Client: The target is a PaaI family thioesterase from Alphaproteobacteria: MTPSIFDSLGDKPKMAEMVGWEFIANDKDARTVSLSFVASELFSNPMGYVHGGFLSTMLDETMGSALVATTDAEFFGTTISMTTDFCRPAFCGKIFAEGRVTTMGKSVAFLEGTLTDDKGKLIARSTASYKLHPFVRPEKKTAASAAEAVDA

The starting design is a 65-residue minibinder: SLKGITYEEAREYFESLPGSTDDPDFEKRAETFYELLKKAGESDSEKEYDNYKSAALIYAAMYAH

Here is the predicted structure of the unmutated complex.
Amino acid sequence: MTPSIFDSLGDKPKMAEMVGWEFIANDKDARTVSLSFVASELFSNPMGYVHGGFLSTMLDETMGSALVATTDAEFFGTTISMTTDFCRPAFCGKIFAEGRVTTMGKSVAFLEGTLTDDKGKLIARSTASYKLHPFVRPEKKTAASAAEAVDA
Amino acid sequence: SLKGITYEEAREYFESLPGSTDDPDFEKRAETFYELLKKAGESDSEKEYDNYKSAALIYAAMYAH
């Protein structure tokens, strides 16, 4: 399966739908997630250049997804700090993203992310730190029916 | 393993997430989550399993508060 597995579902949160979010793949050994986005004219200046704030939103979503995938949703992250380099102009259209967990601490994780265009050119890169929050902590009340759904 | 996961098992997990039941479209979200987990359980390779499982978990995380 090479296309996004969400293509046929059509149901996404409003933020994900607004930025055209699609899941492509994860690599547990590399601790990476690959996503794609669609930058519409709504996010661009009249010259067709996508505003950096929306590129940063794509990077933040991608890095957060890498944390969730790498930890099998034991944790989710809230952004403490994020530094983005805007390396090339981004135009409307499909944007490819990769996020990676670089280091896991006790209460903070460190991540990096990249955006590339459909020709593989680097658009932007980020590094970030995220505060870790327990996402799913099974209490005994749910153990009977969900025990095998997610290893937690 | 997710092989043979039922909608009710997936729904119960999704229901346990913070804030999920406040969504007026909760049932639609739970069905989407279930379909991804079901595809993970039907996968023949470890890579396909991991992709569907991670997609399901990332999807669910978008609805947590």

What does the site look like?

Consultant: The binder's third helix lies across a hydrophobic patch that includes target F6, W21, F23, V33 and V68, bordered by the polar D11, N26 and D72. Helix 2 meets the target's N-terminal loop, and helix 1 sits near target F135. Every structure and outcome here is a computed prediction, with no experimental measurement behind it.

Client: What happens with P18->V in helix 1 and M62->L in helix 3?

Consultant: The pair is predicted to be beneficial, and this candidate becomes the parent sequence, the base for further swaps. Binder L62 keeps methionine's contacts with target P13 and W21 but drops A16, while V18 loses proline's faint touch on target F135. Removing a helical proline may steady the fold, or leucine may fit more firmly, but neither swap is isolated.

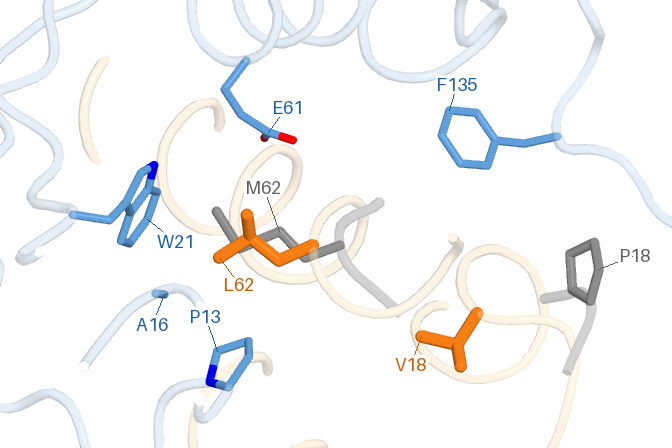
M62->L and P18->V near target P13, A16, W21 and F135, with old side chains gray, new ones orange and target residues blue. Each close-up shows one of several predicted models, with close polar atoms joined by dashes; the discussion ignores those that don't recur across predictions.

Client: And T32->Y in helix 2 with I58->K in helix 3?

Consultant: That is predicted to be strongly deleterious, with no reliable placement of the binder. In the parent sequence, T32 rests on target L9, and I58 sits among target W21, F23, V33, S65 and A69. Burying a charge in that largely nonpolar pocket is a likely cost, though the bulky tyrosine may contribute.

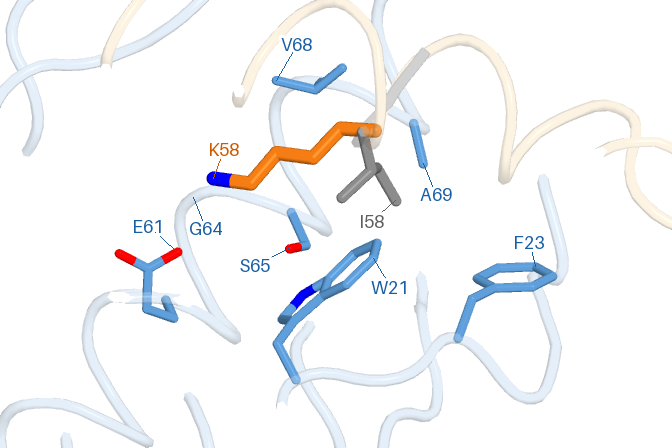
I58->K with target W21, F23, E61 and S65.

Client: What about L57->I alone, in helix 3?

Consultant: It is predicted to be neutral, so L57 stays. Isoleucine keeps leucine's contacts with target D72 and A73 and adds V68. Either branched side chain seems to fill this spot adequately.

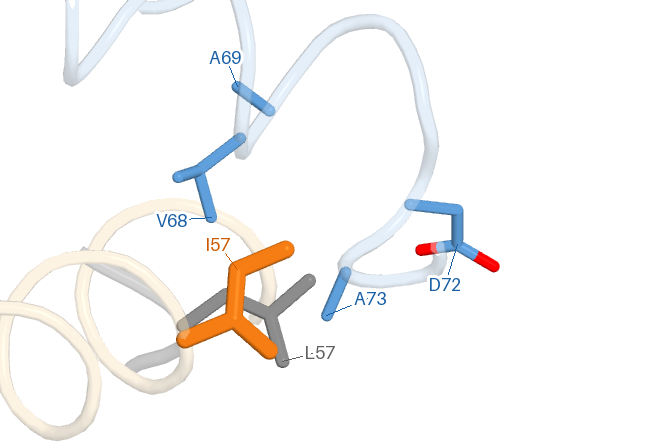
L57->I beside target V68, A69, D72 and A73.

Client: How do K39->N in helix 2 and N51->T in helix 3 fare?

Consultant: The prediction is strongly deleterious. Binder position 39 has no lasting target contact either way. Binder N51, however, hydrogen bonds to the backbone of target N26, whereas threonine only grazes F23 and N26. Its shorter side chain probably cannot reach to make that bond.

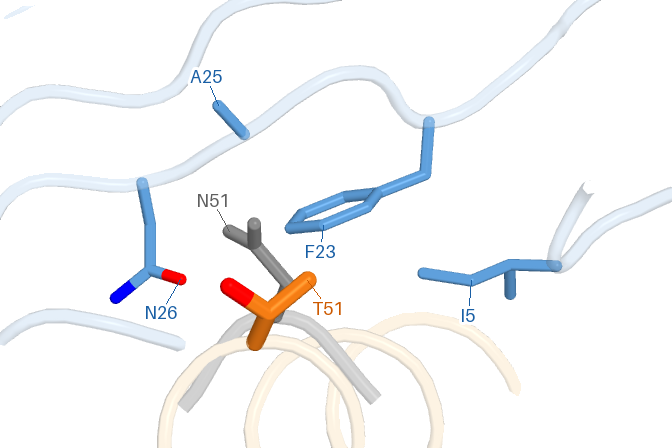
N51->T near target F23, A25 and N26.

Client: What of L57->M with I58->R, both in helix 3?

Consultant: This candidate is predicted to be severely deleterious, and its position on the target is uncertain. The parent sequence sets L57 against target D72 and A73, and I58 in the pocket by target W21 and F23. Arginine, like lysine, plausibly brings too much length and charge there, though methionine may share the blame.

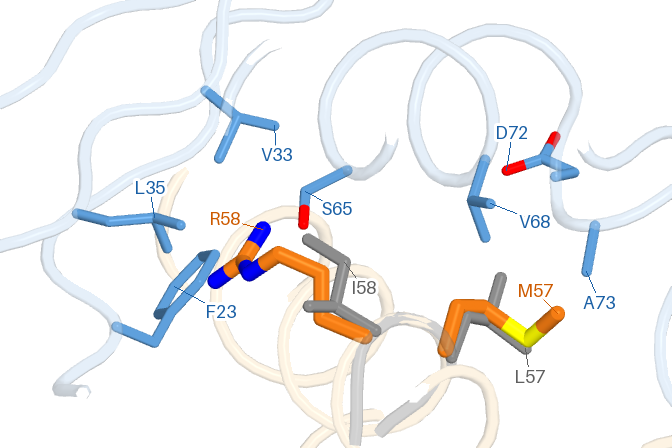
I58->R and L57->M, overlaid on the parent sequence's pose, with target F23, V33, D72 and A73.

Client: Suppose helix 3 keeps its charges, with D50->E and K53->R?

Consultant: Together they are predicted to be deleterious. Binder D50 rests against target K28, while E50 only brushes it and N26. Binder K53 forms salt bridges with target D72 and D151; arginine keeps only the first and comes near the positive target K28. Looser packing and repulsion could both matter.

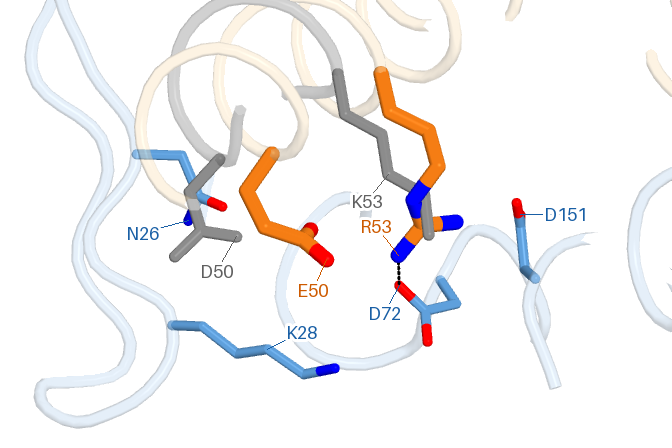
K53->R and D50->E with target N26, K28, D72 and D151.

Client: What does A55->L do, in the middle of helix 3?

Consultant: It is predicted to be beneficial and joins the parent sequence. Alanine reaches only target F23, while leucine touches both W21 and F23. Covering more of that aromatic surface apparently outweighs the loss of a hydrogen bond from binder Y59 to the backbone of target D11.

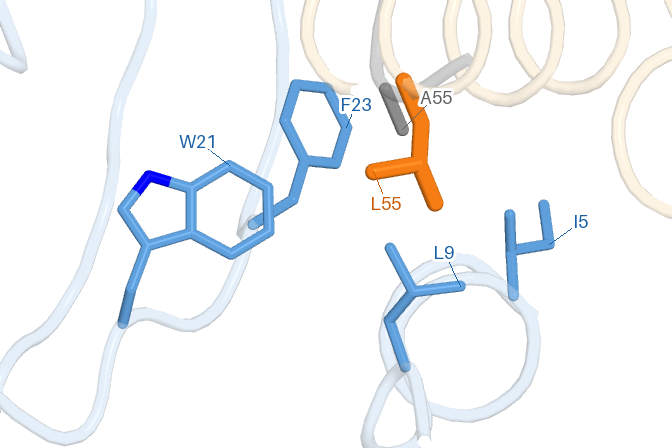
A55->L among target I5, L9, W21 and F23.

Client: And D50->R combined with L57->M?

Consultant: A strongly deleterious effect is predicted. Binder R50 gains a hydrogen bond to target N26 and a salt bridge with D72, but puts a positive charge beside target K28, where aspartate was complementary. Binder M57 keeps target A73 and loses D72. The new bonds seem not to repay the repulsion and lost packing.

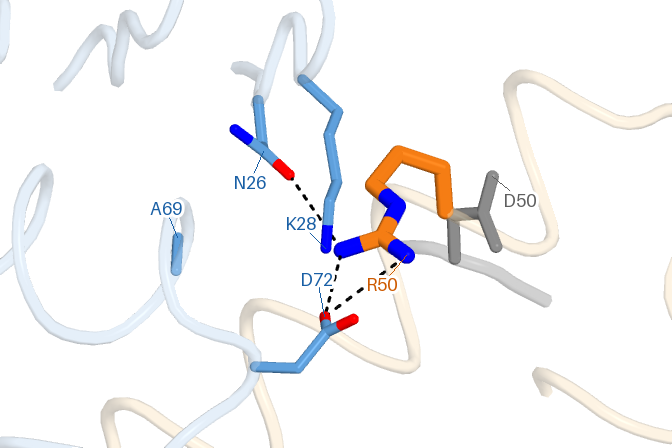
D50->R near target N26, K28 and D72.

Client: How about S16->H in helix 1 with N51->S?

Consultant: These swaps are predicted to be highly deleterious. Binder S16 lies against target R137 and P138, whereas histidine merely skims F135, V136 and A143. Serine at binder position 51 loses the bond to the target N26 backbone and the packing against F23 and A25. That echoes the threonine candidate, although both carry a second swap.

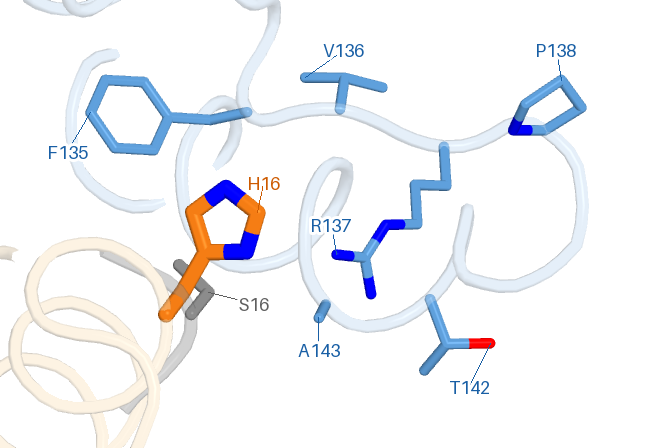
S16->H with target F135, V136, R137 and P138.

Client: What comes of K53->E and Y63->M, both in helix 3?

Consultant: They are predicted to be deleterious. Binder M63 touches target P13 as tyrosine does, but E53 turns a salt bridge with target D72 into a meeting of two negative charges. That reversal is the likelier cause.

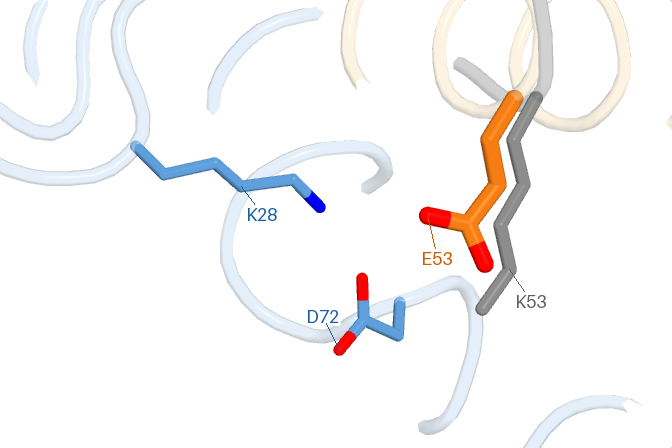
K53->E beside target K28 and D72.

Client: And S16->F by itself?

Consultant: The swap is predicted to be neutral and is not carried forward. Contact shifts from target R137 and P138 to F135, V136 and R137. The ring appears to trade one part of this loop for another without net gain.

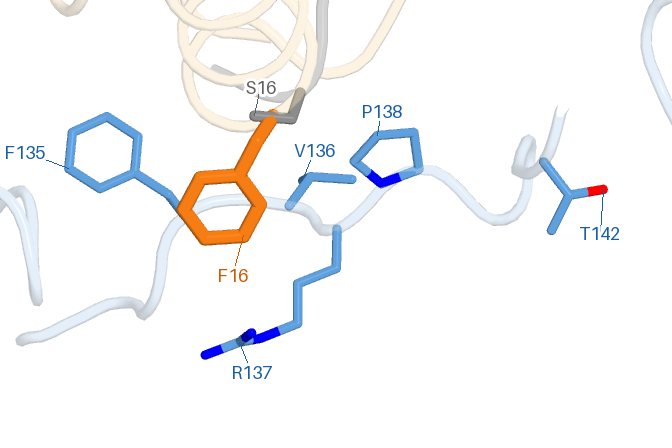
S16->F alongside target F135, V136, R137 and P138.

Client: What does I58->T do?

Consultant: It is predicted to be strongly deleterious, leaving no dependable bound arrangement. Isoleucine contacts target W21, F23, V33 and S65. Threonine is similarly branched but smaller and polar, so the pocket seems to need nonpolar bulk, which also fits the lysine and arginine candidates.

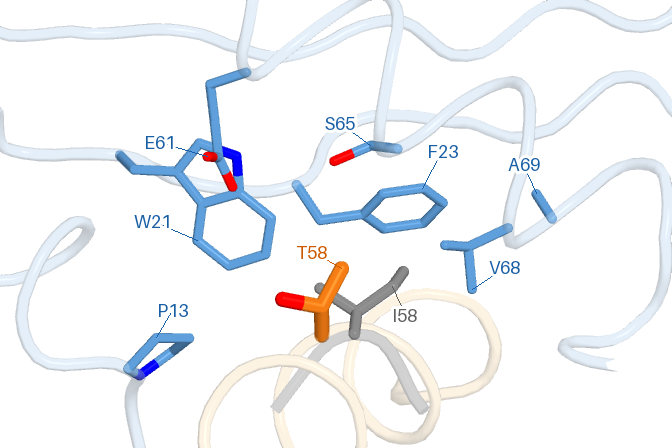
I58->T with target W21, F23, S65 and V68.

Client: How do Y59->F and A61->G fare, further along helix 3?

Consultant: The prediction is deleterious. Binder F59 lies against target F6 and P13 but loses tyrosine's hydrogen bond to D11. Binder A61 contacts target V68 and F135, while glycine scarcely reaches F135 and tends to loosen helices. Either swap could be responsible.

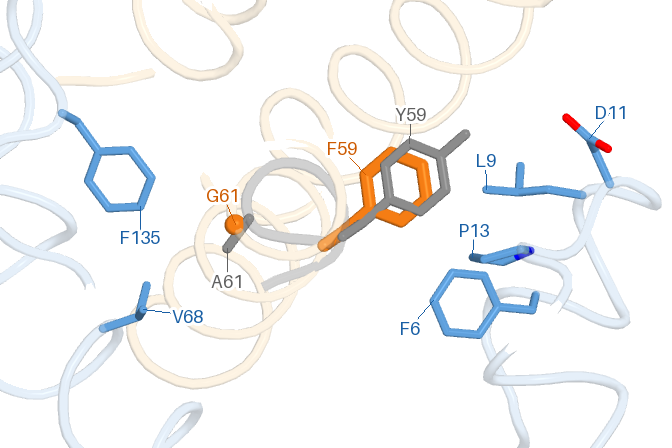
Y59->F and A61->G near target F6, D11, P13, V68 and F135.

Client: What about E35->N in helix 2 with Y63->W?

Consultant: This candidate is predicted to be beneficial, and both swaps enter the parent sequence. Binder Y63 touches only target P13, whereas tryptophan spreads over D11, K12 and P13, although binder K28 loses contact with target D11. Binder position 35 makes no persistent contact either way, so the broader ring is the more plausible explanation, though it is not isolated.

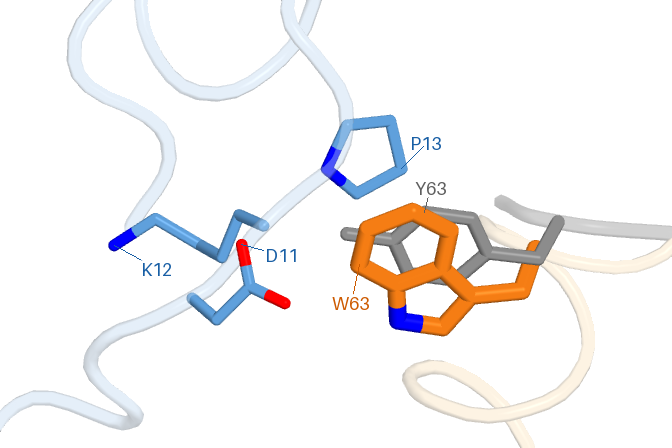
Y63->W beside target D11, K12 and P13.

Client: And K47->L with N51->I, early in helix 3?

Consultant: The combination is predicted to be severely deleterious, and the binder cannot be placed with confidence. In the parent sequence, K47 only grazes target N26 and D27, while N51 contacts target F6 and F23 and bonds to the N26 backbone. Position 51 seems to have much more to lose.

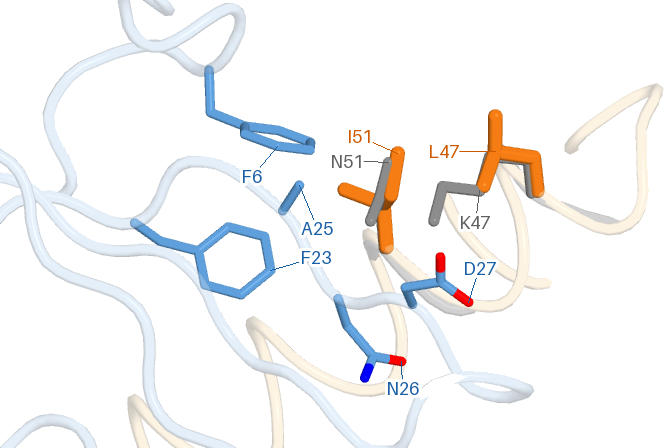
N51->I and K47->L, overlaid on the parent sequence's pose, with target F6, F23, N26 and D27.

Client: What does L57->M do alone?

Consultant: It is predicted to be deleterious. Both side chains touch target D72 and A73, so the contacts do not explain it. Since isoleucine is tolerated, methionine's greater flexibility may be the cost.

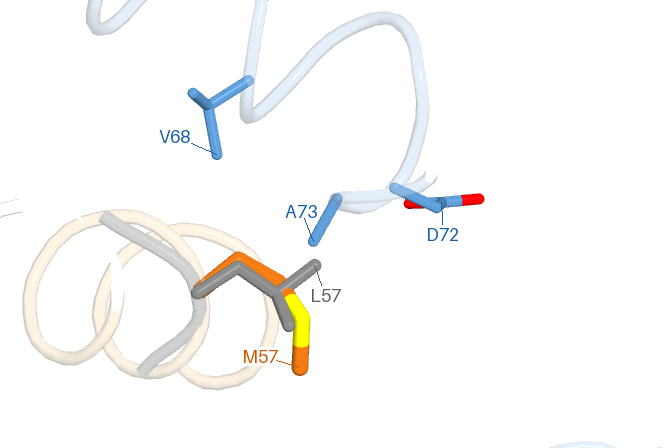
L57->M with target V68, D72 and A73.

Client: And N51->I alone?

Consultant: A strongly deleterious result is predicted, with no trustworthy placement even when binder K47 is retained. Isoleucine could suit target F6 and F23, but its side chain cannot hydrogen bond to the N26 backbone. Together with the threonine and serine candidates, this suggests that both the reach and the polarity of asparagine matter.

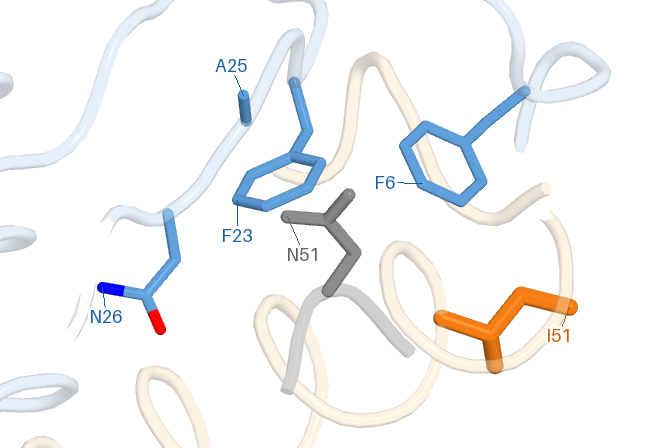
N51->I, overlaid on the parent sequence's pose, with target F6, F23, A25 and N26.

Client: Which design comes out best overall?

Consultant: The one carrying P18->V, E35->N, A55->L, M62->L and Y63->W. It is predicted to be far better than the start, with a confidently modelled interface: SLKGITYEEAREYFESLVGSTDDPDFEKRAETFYNLLKKAGESDSEKEYDNYKSLALIYAALWAH

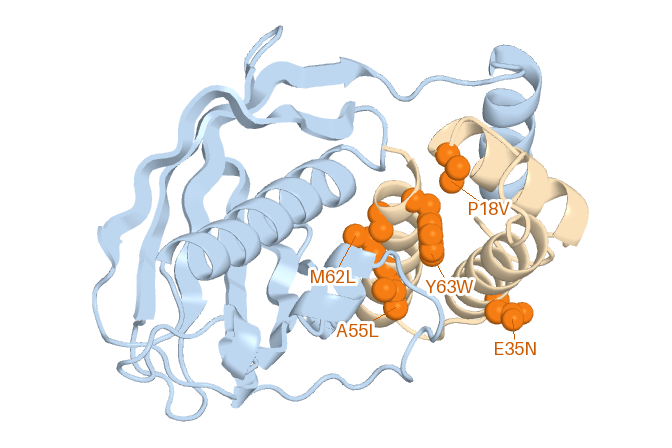
The whole final complex, with the target pale blue, the binder pale orange and side chains that differ from the start as orange spheres.

Client: So what does this target want from a binder?

Consultant: The predictions favor a helix with a nonpolar center: binder I58 in the pocket of target W21, F23, V33 and S65, with L55 and L62 covering the neighboring aromatic surface. Binder position 57 takes leucine or isoleucine, and a broad ring at 63 appears to suit the target loop from D11 to P13.

Around that center they favor specific polar partners, above all binder N51 bonding to the target N26 backbone. Paired swaps also support keeping binder D50 by target K28, binder K53 by target D72, and the binder's Y59 and A61.

They disfavor polar or charged side chains at binder position 58, replacing asparagine at 51, methionine at 57, and like charges beside target K28 or D72.